# Fitting a nanobody to a CHRD domain

Let us begin with the surface our nanobody covers in its modelled pose. It is a patch of strands bordered by loops, with histidine rings, small alanines, an isoleucine and a proline on display. It belongs to our target, a CHRD domain-containing protein from Bacteroidota.

Here is the target: MKNADKRISREFVNTGIVLSGAQETPSVPSSAVGTMDVFYTRETRILSYNLKWSGLTGNVAAMHIHGLGPTGFIAGIVQTFSTSSIVRCPTINNTTCGSFSGTLFVDGVVVKENDLLNGFYYLNIHTAAYPGGEIRGQITFQ

And here is the starting nanobody, a VHH of 112 residues: EVQLVESGGGLVQAGGSLRLSCVASGITIGDYYMAWYRQPPGNERDWVATINDDITDYADSVKGRFTVSRDNAKNTLYLQMNSLEPEDTATYYCWDSEELIWGQGTLVTVSS

Nothing here is measured in a lab: every structure and every outcome comes from computer prediction. Numbering runs sequentially along each chain, with no antibody scheme.

At the start, binder Tyr33 in CDR1 and Trp95 in CDR3 rest against target Ala61. Further along CDR3, Ser97 makes a backbone hydrogen bond to target His64, and Leu100 lies against target His64, Ile77 and His126. The binder's framework joins in too, with Tyr37, Trp47 and Trp102 gathered around target Ala128 and Pro131. Each mutant is built on, and compared with, the best design so far, which I call the template.

## 1. p.Thr50Ala

With p.Thr50Ala, predicted binding improves. This CDR2 threonine only grazes target Ala128, and alanine makes no lasting contact at all. Elsewhere, binder Tyr32 now meets target Thr80, and binder Asn52 hydrogen-bonds to target Thr83. Perhaps the smaller side chain lets the surfaces settle together differently. Ala50 enters the template.

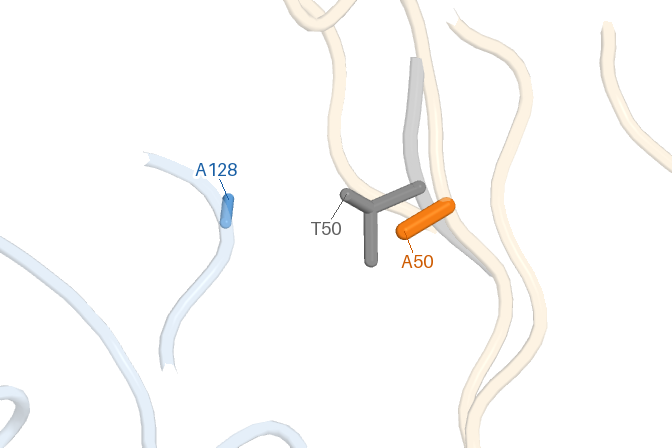
Here is p.Thr50Ala beside target Ala128, with the old side chain gray, the new one orange and the target blue. Dashes in these pictures mark polar contacts in a single prediction; the text counts only contacts that most of the models share.

## 2. p.Leu100Asp

The p.Leu100Asp mutant's affinity is estimated to be far lower than the template's. In CDR3, leucine covers target His64, Ile77 and His126; with aspartate, the binder cannot be placed reliably. The likely cost is trading nonpolar packing for a charge that would have to shed water. We keep leucine.

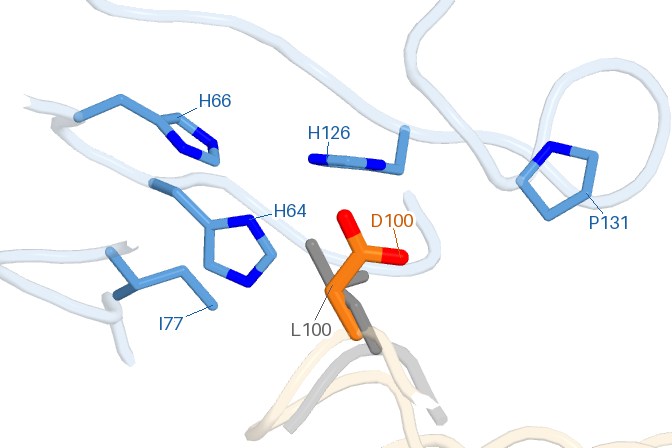
We see p.Leu100Asp among target His64, His66, Ile77, His126 and Pro131.

## 3. p.Ser97Ala

Versus the template, p.Ser97Ala is predicted to bind better. This CDR3 position keeps its backbone hydrogen bond to target His64, which needs no serine hydroxyl, and now also nestles against target Ala61. A methyl group plausibly suits that nonpolar neighbour. Binder Glu98 gains a backbone hydrogen bond to target His64 and contact with target Thr80, while the recently gained contacts of binder Tyr32 and Asn52 disappear. We carry Ala97 forward.

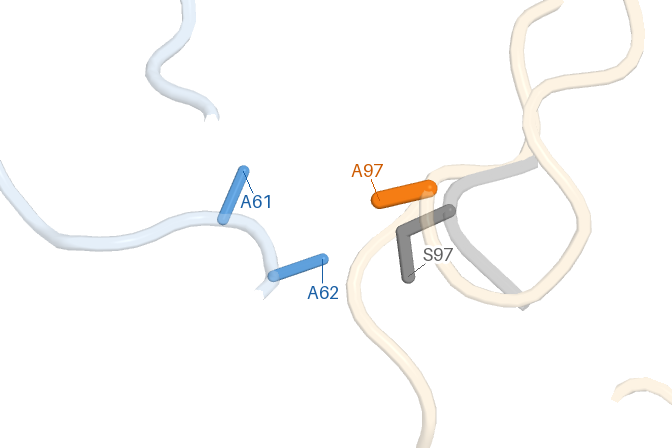
This is p.Ser97Ala next to target Ala61 and Ala62.

## 4. p.Asn52Tyr

With p.Asn52Tyr, affinity is expected to increase. The CDR2 asparagine by now only brushes target Thr83, whereas tyrosine lies against target Asn59 and hydrogen-bonds to it. A ring bearing a hydroxyl can serve both purposes, though this comparison cannot separate gaining tyrosine from losing asparagine. Tyr52 joins the template.

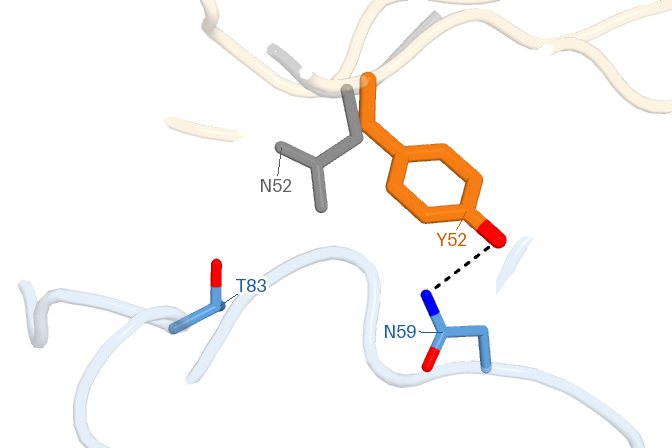
Here p.Asn52Tyr appears with target Asn59 and Thr83.

## 5. p.Ala97Leu

As for p.Ala97Leu, predicted binding suffers badly. Alanine sits directly against target Ala61, and leucine leaves us without a trustworthy pose. Both are nonpolar, so I infer a problem of size: this part of CDR3 seems to have room for little more than a methyl group. Alanine stays.

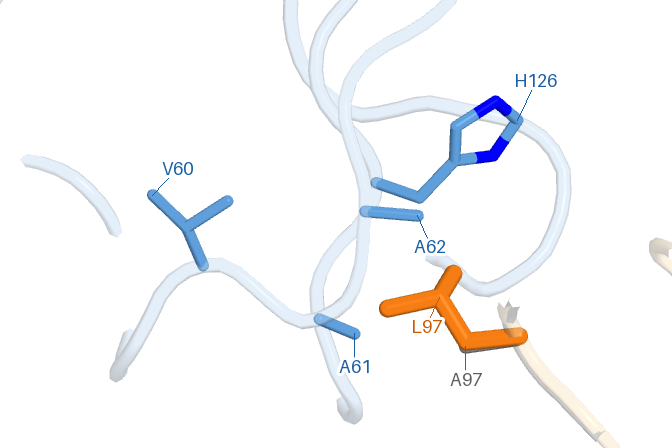
The p.Ala97Leu mutant is laid onto the template's pose, near target Val60, Ala61, Ala62 and His126.

## 6. p.Tyr52Ser

The estimated affinity of p.Tyr52Ser is close to that of the template. Serine gives up both the packing and the hydrogen bond at target Asn59, and finds no stable replacement. So those attractive CDR2 contacts appear dispensable. The earlier gain may owe more to removing asparagine, although the contacts do not say why. The template retains Tyr52.

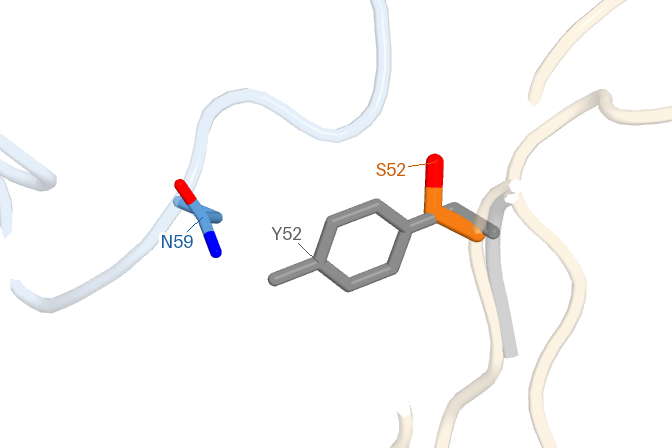
This view shows p.Tyr52Ser beside target Asn59.

## 7. p.Leu100Phe

Against the template, p.Leu100Phe is modelled as binding far worse. Leucine's fit against target His64, Ile77 and His126 gives way to an uncertain placement of the binder. Phenylalanine is hydrophobic too, so that property alone seems insufficient; its broad, rigid ring may be the wrong shape. Leu100 remains.

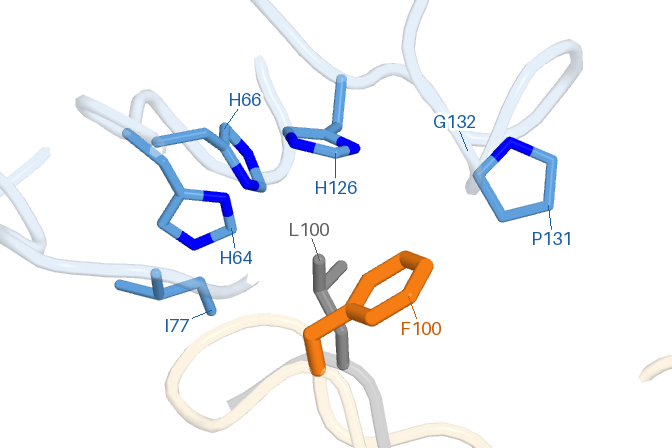
Target His64, His66, Ile77, His126, Pro131 and Gly132 are drawn around p.Leu100Phe.

## 8. p.Leu100His

Given p.Leu100His, affinity is expected to fall sharply. Again no dependable pose emerges to replace leucine's packing on the target's histidines and Ile77. Histidine brings a flat ring, like phenylalanine, plus polar nitrogens that need partners, and either feature could be the trouble. The template is unchanged.

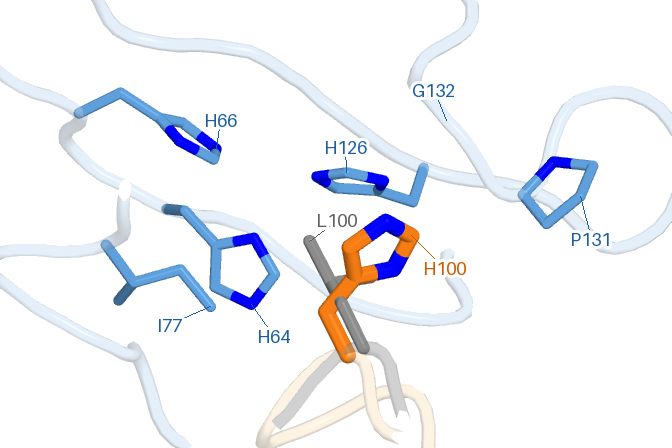
Here is p.Leu100His with target His64, His66, Ile77, His126, Pro131 and Gly132.

## 9. p.Tyr33Leu

In the case of p.Tyr33Leu, computed binding suffers greatly. The CDR1 tyrosine leans on target Ala61, and with leucine the complex has no well-defined arrangement. Leucine preserves nonpolar character but lacks the ring, the reach and the hydroxyl, and we cannot tell here which loss matters. We hold on to Tyr33.

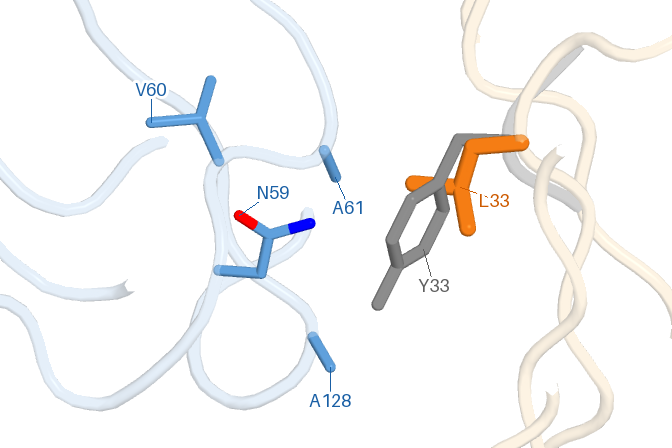
The p.Tyr33Leu mutant is superimposed on the template's pose, by target Asn59, Val60, Ala61 and Ala128.

## 10. p.Ala97Ser

The p.Ala97Ser mutant's affinity is estimated to be far below the template's. Serine makes a backbone hydrogen bond to target His64, but alanine's packing on target Ala61 goes. Binder Glu98 loses its own backbone bond to His64, and binder Tyr32 returns to target Thr80. Much of the shift we saw with p.Ser97Ala is thus reversed, suggesting that this small side chain influences how the neighbouring CDR3 backbone lies. We keep Ala97.

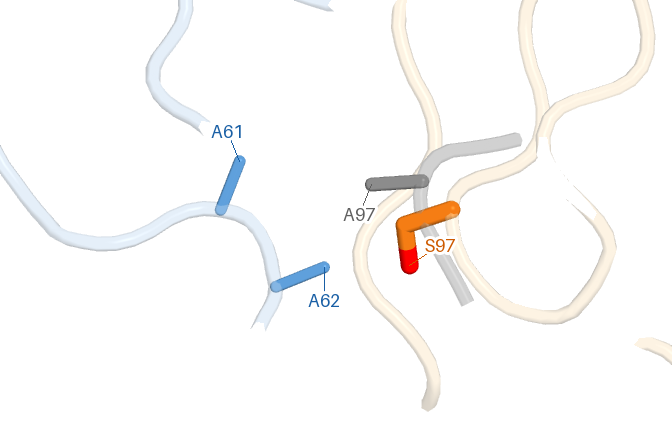
We see p.Ala97Ser alongside target Ala61 and Ala62.

## 11. p.Trp95Val

Compared with the template, p.Trp95Val is predicted to bind much worse. This CDR3 tryptophan spans target Ala61, on a strand, and Pro131, in a loop. With valine there is no convincing pose, presumably because so short a side chain cannot bridge them as the wide indole ring does. Trp95 stays.

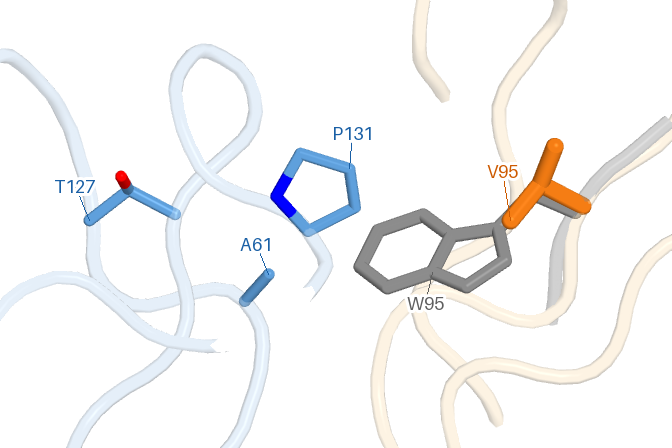
The p.Trp95Val mutant is placed on the template's pose, with target Ala61, Thr127 and Pro131.

## 12. p.Tyr32Arg

With p.Tyr32Arg, affinity is expected to rise. Neither the template's tyrosine nor the new arginine holds a steady contact with the target from this CDR1 position. What changes is that binder Glu98 gains a backbone hydrogen bond to target Thr80. The effect looks indirect, and the contacts leave its mechanism unexplained. Arg32 enters the template.

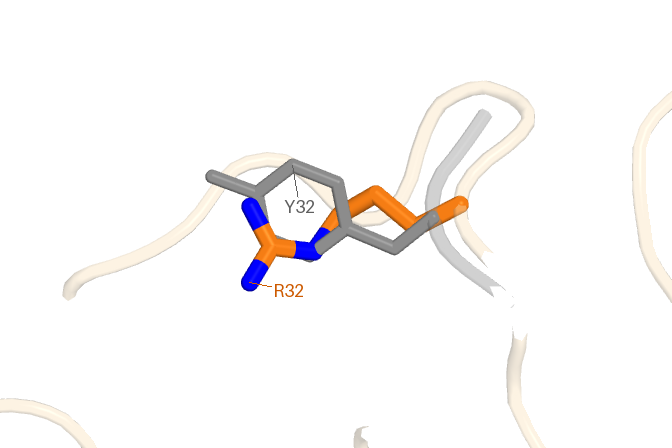
This is p.Tyr32Arg, with no target residue near enough to draw.

## 13. p.Leu100Gln

Turning to p.Leu100Gln, predicted binding suffers. Glutamine still lies against target His64, Ile77 and His126, and even adds a hydrogen bond to the backbone of target Pro131. However, binder Glu98 loses its backbone bond to target Thr80.

The drop is milder than with aspartate or the rings, though those were tried on earlier templates. A flexible, neutral chain may approximate leucine's shape while still paying to bury a polar amide. We retain leucine.

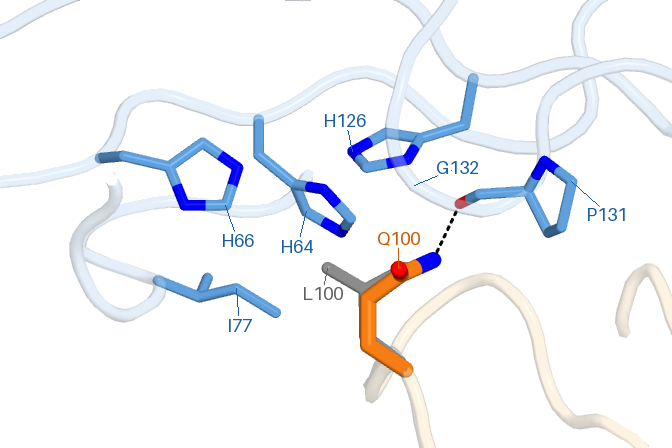
Here p.Leu100Gln sits among target His64, His66, Ile77, His126, Pro131 and Gly132.

## 14. p.Glu99Met

For p.Glu99Met, estimated affinity is about the same as the template's. Glutamate and methionine alike only skim target Ile77. Exchanging a charge for a nonpolar chain probably matters little because this CDR3 side chain is so lightly engaged. Glu99 stays.

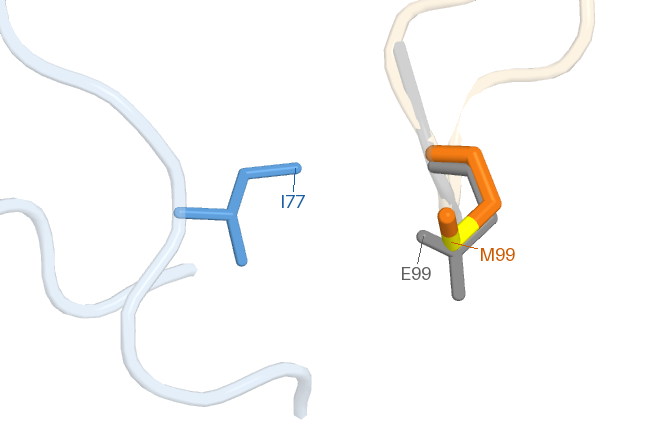
This view shows p.Glu99Met near target Ile77.

## 15. p.Tyr33Phe

Versus the template, p.Tyr33Phe is computed to bind far worse. In this template the CDR1 tyrosine rests on target Val60 and Ala61; phenylalanine keeps both and adds target Ala128. Meanwhile, binder Glu98 loses its backbone bond to target Thr80.

Leucine and phenylalanine both lack the hydroxyl, so I infer that it matters. Yet we see no hydrogen bond from it to the target, and the contacts do not fully explain so large a loss. Tyr33 remains.

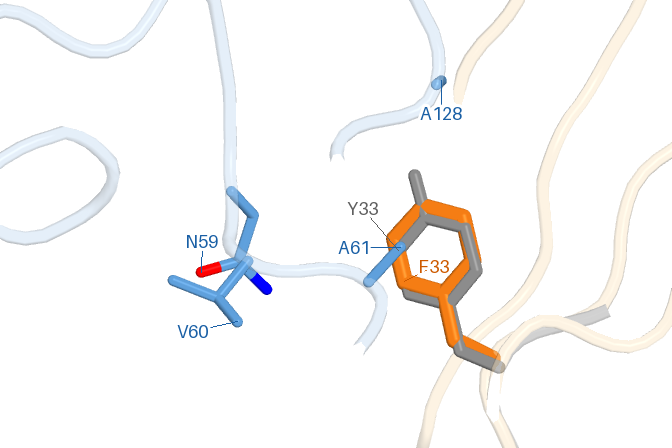
We see p.Tyr33Phe with target Asn59, Val60, Ala61 and Ala128.

## What this target wants

The best design overall is mutant 12, p.Tyr32Arg/p.Thr50Ala/p.Asn52Tyr/p.Ser97Ala. It is predicted to bind far better than the start, with a confidently modelled interface.

Here is its sequence: EVQLVESGGGLVQAGGSLRLSCVASGITIGDRYMAWYRQPPGNERDWVAAIYDDITDYADSVKGRFTVSRDNAKNTLYLQMNSLEPEDTATYYCWDAEELIWGQGTLVTVSS

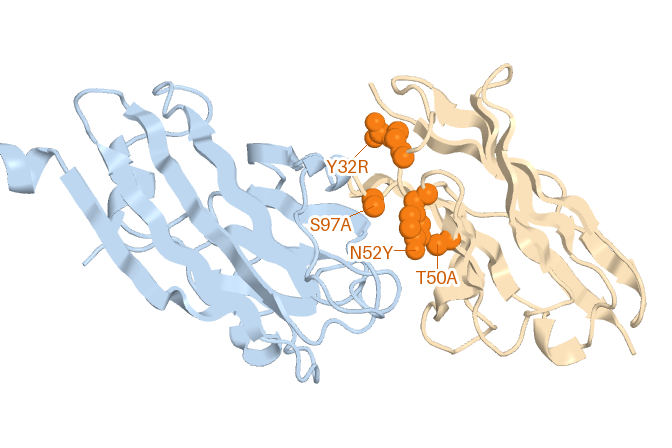
In the whole final complex, the target is pale blue, the binder is pale orange, and side chains that differ from the start are orange spheres.

The predictions favor large aromatic side chains over the target's small nonpolar ones: binder Tyr33, hydroxyl included, on target Val60 and Ala61, and binder Trp95 across target Ala61 and Pro131. In the framework, Tyr37 hydrogen-bonds to the backbone of target Ala128, Trp47 covers that alanine, and Tyr37 and Trp102 meet target Pro131, though no mutant tests these three.

Along CDR3, they favor a tiny nonpolar alanine at 97 and leucine at 100 against target His64, Ile77 and His126. Between them, the backbone hydrogen bonds from Glu98 to target His64 and Thr80 accompany the better designs. Away from this core, binder Ala50 and Arg32 are favored without steady contacts, position 52 accepts tyrosine or serine, and position 99 accepts glutamate or methionine.

What the predictions tell us to avoid in the binder is bulk or a hydroxyl at 97, rings or polar groups at 100, a small side chain at 95, and giving up tyrosine at 33, even for its closest relative.